Q: The target is bacterial shikimate kinase: MVKSLILVGYMGCGKSTLGSLISEVNSLPYIDLDKYIELKENTSIVKMFDDNGELFFRKKERFYLEQIFMKPHPLIISLGGGTPCYFDNIDFLNLNDQVLTIFLKTSPKELAKRLYKKKDNRPMISHLKSEQELHDYIAKHLYERLPYYLKAKKTIITDKKTIKSLVDEINLLLT

The starting binder is a nanobody, numbered sequentially like the target: QVQLQESGGGLVQPGGSLRLSCAASGTTISGKFFGWYRQAPGKERELVASILANDDTIYAESVEGRFTISRDNVKNTLYLQMNSLKPEDTAMYYCRDFRSLSWGQGTQVTVSS

A: All structures and binding outcomes here are computed predictions, not measurements.

Q: What does the binder change S50D do? S50, in CDR2, hydrogen-bonds to target E66.

A: It is predicted to impair binding severely, and no reliable pose emerges. Aspartate probably fares badly because it puts a negative charge beside a glutamate and removes a hydrogen-bond donor. S50 stays.

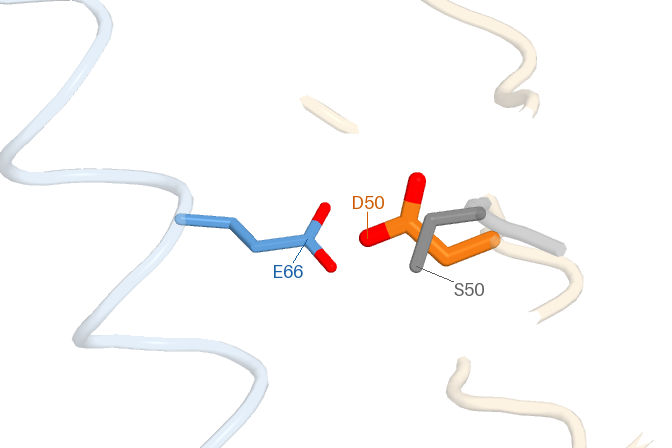
S50D beside target E66, with the old side chain gray, the new one orange and the target blue. These views use one predicted model apiece and draw its polar contacts as dashes; the text counts only contacts that most of the models share.

Q: What about L52R? This CDR2 leucine rests against target R62 and F87.

A: Predicted binding is essentially unchanged, so the parent sequence stands. Arginine loses F87 and brings a like charge against R62. A new salt bridge from binder E44 to target K71 may compensate.

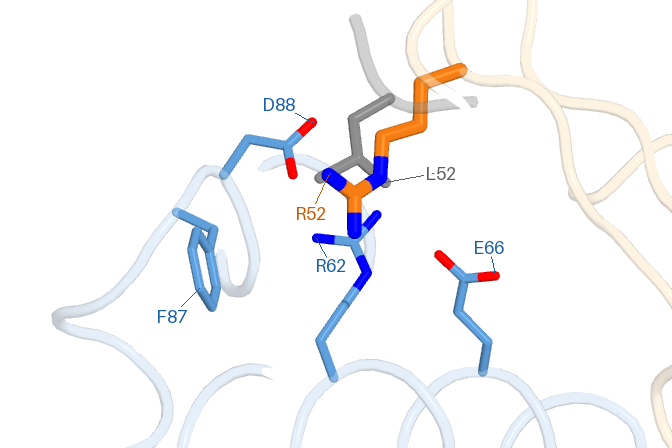
L52R with target R62, E66, F87 and D88.

Q: And L52I with R99K? R99, in CDR3, touches target L95 and has a backbone hydrogen bond with target N96.

A: The pair is predicted to improve binding and enters the parent sequence. I52 retains both of leucine's partners, while K99 keeps only L95. Binder A53, F98 and L101 gain contacts with target D88, N96 and Q98, respectively. The loops may sit more snugly, though neither change can be credited alone.

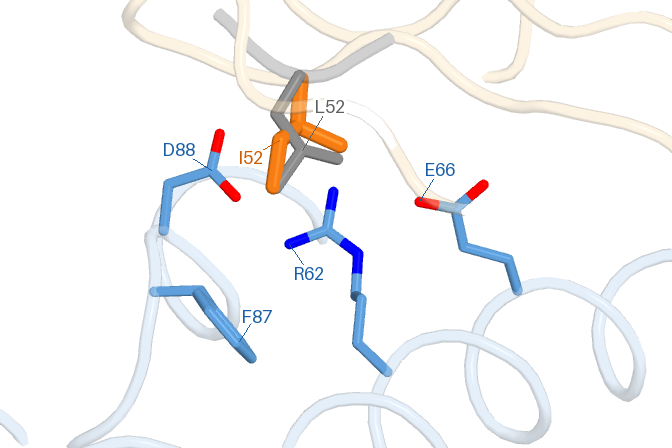
L52I with target R62, E66, F87 and D88.

Q: How do K32Y, I58L and S100T fare together? K32 in CDR1 grazes target D88, I58 in CDR2 lies against target R62 and F63, and S100 in CDR3 has no lasting contact.

A: Predicted binding barely moves, and none is kept. Y32 reaches target L95 and T100 brushes target Q98, but L58 loses F63 and some neighboring contacts go. Gains and losses plausibly cancel.

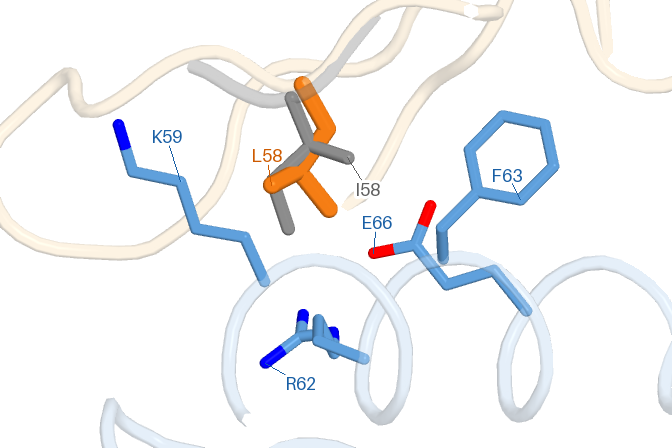
I58L with target K59, R62, F63 and E66.

Q: What about S50H with I52R, replacing the serine bonded to target E66 and the isoleucine on target R62 and F87?

A: This design is predicted to destabilize the complex greatly and is dropped. It has no dependable pose. Since arginine was tolerated at 52 earlier, the likelier cause is histidine being too bulky for serine's place.

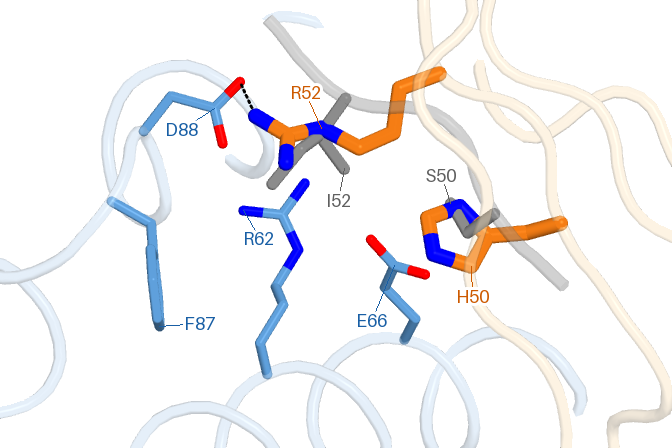
S50H and I52R with target R62, E66, F87 and D88.

Q: And F33Y with K99N? F33, in CDR1, contacts target D91, F92 and L95, and K99 also touches L95.

A: Predicted binding is reduced, so neither is kept. Y33 hydrogen-bonds to target D88, and N99 trades L95 for a backbone bond with target N96. Meanwhile binder A53 loses D88 and binder I52 loses target R62, suggesting that the new bonds come at CDR2's expense.

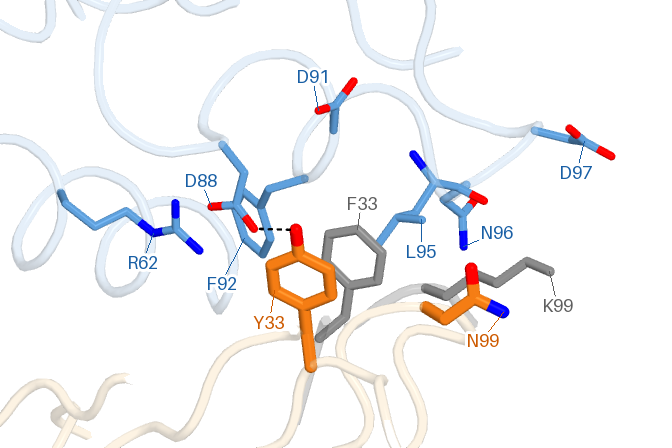
F33Y and K99N with target residues including R62, D88, F92, L95 and N96.

Q: What happens with F33S, R96H and F98Y? F33 has those same partners. In CDR3, R96 hydrogen-bonds to the backbone of target F69, and F98 contacts target F69, F92 and N96.

A: Together they are predicted to stabilize the complex, and all three join the parent sequence. S33 hydrogen-bonds to target R62, Y98 bonds to target E66 while still touching F92, and H96 only grazes target M70. Hydroxyl partners may suit the two charged residues, but the individual contributions are unresolved.

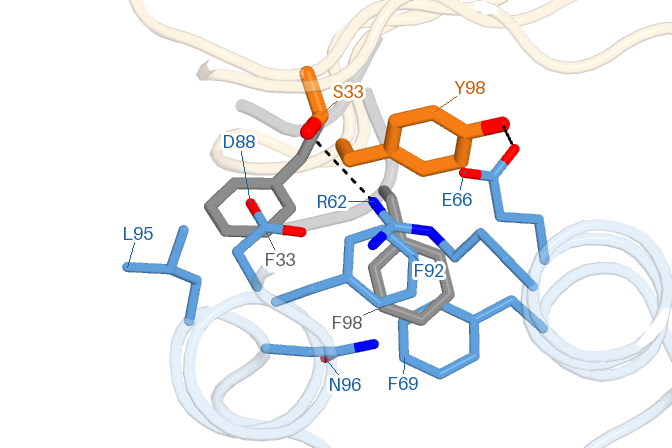
F33S and F98Y with target residues including R62, E66, F69 and F92.

Q: What of I52L, A53P and Y98K? I52 meets target R62 and F87, its neighbor A53 skims target D88, and Y98 engages target E66 and F92.

A: Predicted binding is about the same, leaving the parent sequence in place. L52 keeps both partners and P53 settles against D88. K98 keeps F92 and forms a salt bridge with E66, a benefit that repulsion from nearby R62 may offset.

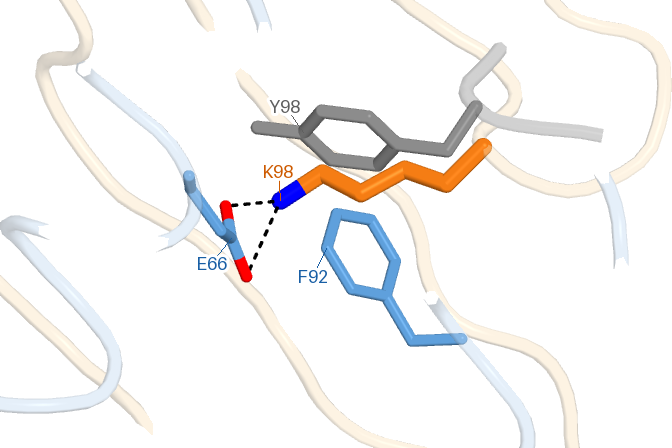
Y98K with target E66 and F92.

Q: And S50V, Y98M and K99R? S50 and Y98 both hydrogen-bond to target E66, while K99 now only brushes target L95.

A: Predicted binding is sharply reduced, and the design is discarded. V50 presses against E66, M98 against target F92 and R99 against L95. Both hydrogen bonds are gone, probably leaving the glutamate covered without polar partners.

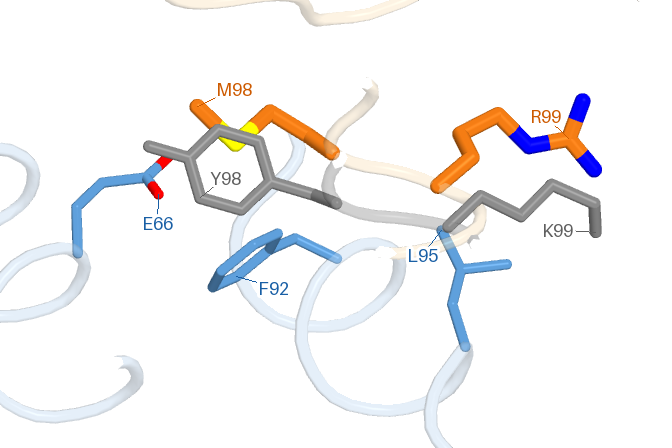
Y98M and K99R with target E66, F92 and L95.

Q: What does I58G do? The isoleucine lies across target K59, R62 and F63.

A: It is predicted to impair binding greatly, with no trustworthy pose, so I58 stays. Leucine was tolerated here in combination, whereas glycine offers no side chain to cover this helix and may also loosen CDR2.

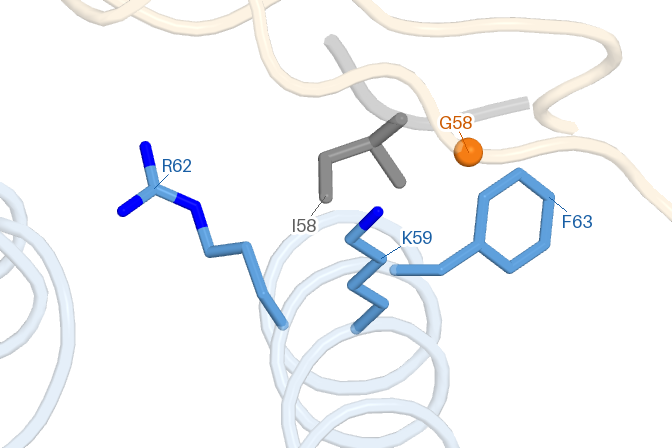
I58G with target K59, R62 and F63.

Q: How about S33G with Y59N? S33 hydrogen-bonds to target R62, and Y59, in CDR2, lightly touches target F63.

A: The pair is predicted to destabilize the complex severely and is not kept. No pose is clear enough to show why. Losing serine's bond could matter, as could losing a tyrosine that may support the binder's own fold.

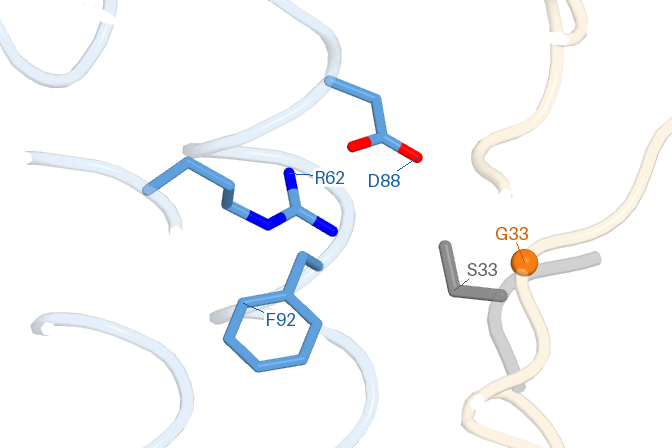
S33G with target R62, D88 and F92.

Q: And Y98Q alone, replacing the tyrosine that bonds to target E66 and leans on target F92?

A: Predicted binding is effectively unchanged, and Y98 remains. Glutamine still touches F92 and hydrogen-bonds to both target R62 and E66, so an aromatic ring seems dispensable here.

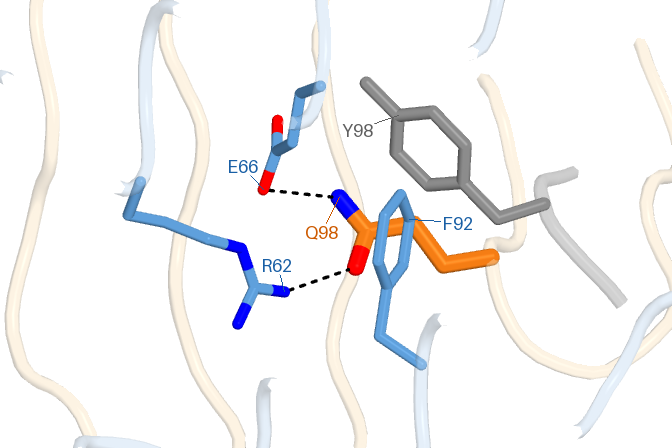
Y98Q with target R62, E66 and F92.

Q: What about H96Y with Y98M? H96 just reaches target M70, and Y98 contacts target E66 and F92.

A: There is little difference in predicted binding, so the parent sequence holds. Y96 rests on M70, and M98 touches E66 and F92 without tyrosine's hydrogen bond. Methionine's tolerance here points toward S50V, or the loss of both E66 bonds at once, as the problem in the earlier design containing M98.

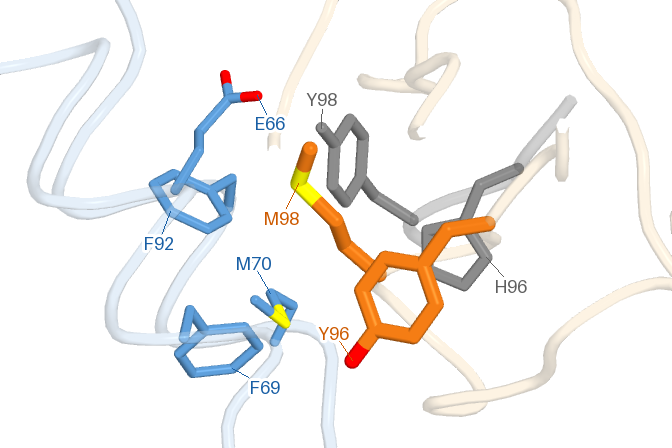
H96Y and Y98M with target E66, F69, M70 and F92.

Q: What does A53P do by itself? The alanine makes only glancing contact with target D88.

A: It is predicted to improve binding and is carried forward. Proline fits against D88, and binder L101 gains target F69. The ring may add contact while stiffening CDR2. When it came with I52L and Y98K, those changes may have masked its benefit.

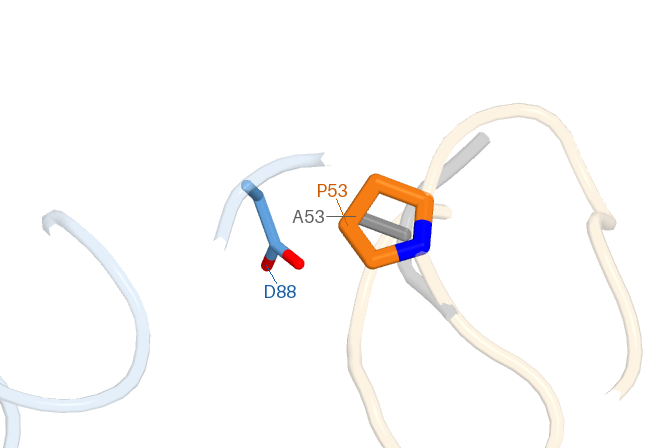
A53P with target D88.

Q: And S33G with I52N? S33 bonds to target R62, and I52 sits against target R62 and F87.

A: Predicted binding is greatly reduced, so both are dropped. G33 has no stable contact, and N52 hydrogen-bonds to target D88 instead of covering R62 and F87. Binder P53, D56 and T57 also lose contacts, suggesting that CDR2 shifts. Both designs with S33G fare badly, though neither isolates it.

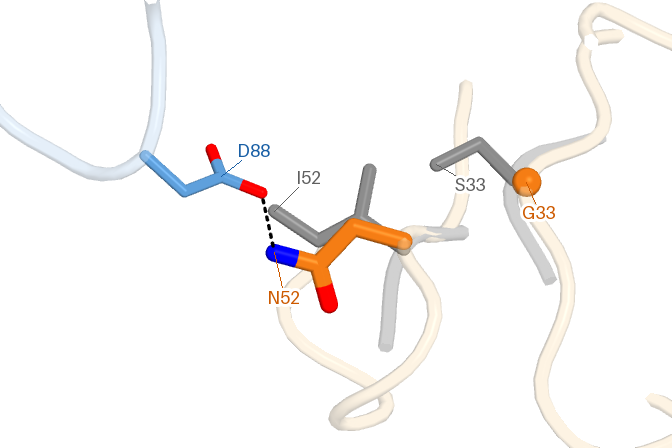
S33G and I52N with target D88, the old binder overlaid on the new pose.

Q: Which design is best overall?

A: The one carrying F33S, L52I, A53P, R96H, F98Y and R99K, which has a confidently modelled interface and much better predicted binding than the start: QVQLQESGGGLVQPGGSLRLSCAASGTTISGKSFGWYRQAPGKERELVASIIPNDDTIYAESVEGRFTISRDNVKNTLYLQMNSLKPEDTAMYYCHDYKSLSWGQGTQVTVSS

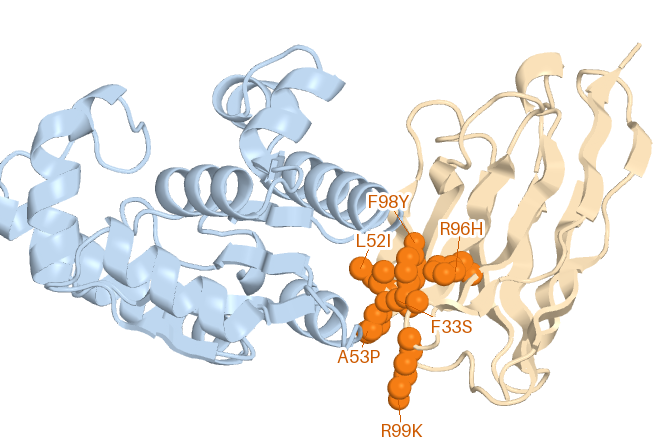
The final complex, with the target pale blue, the binder pale orange and changed side chains as orange spheres.

Q: What does this target want from a binder?

A: The predictions favor polar partners for target E66 and R62, surrounded by nonpolar contacts. On the binder, that means serine at 50 and probably 33, and a residue at 98 that reaches target E66 and F92, such as tyrosine or glutamine. They favor a branched hydrophobic side chain at 58, proline at 53, and isoleucine at the more tolerant 52. Binder framework residues Y37, L47, A60 and W103 cover target F63 and M70, and binder E61 pairs with target K60, though alternatives there are untested.

The predictions argue against aspartate at 50 and glycine at 58, and less directly against histidine or valine at 50 and glycine at 33. Extra hydrogen bonds appear to be a poor trade when CDR2 loses contact in return.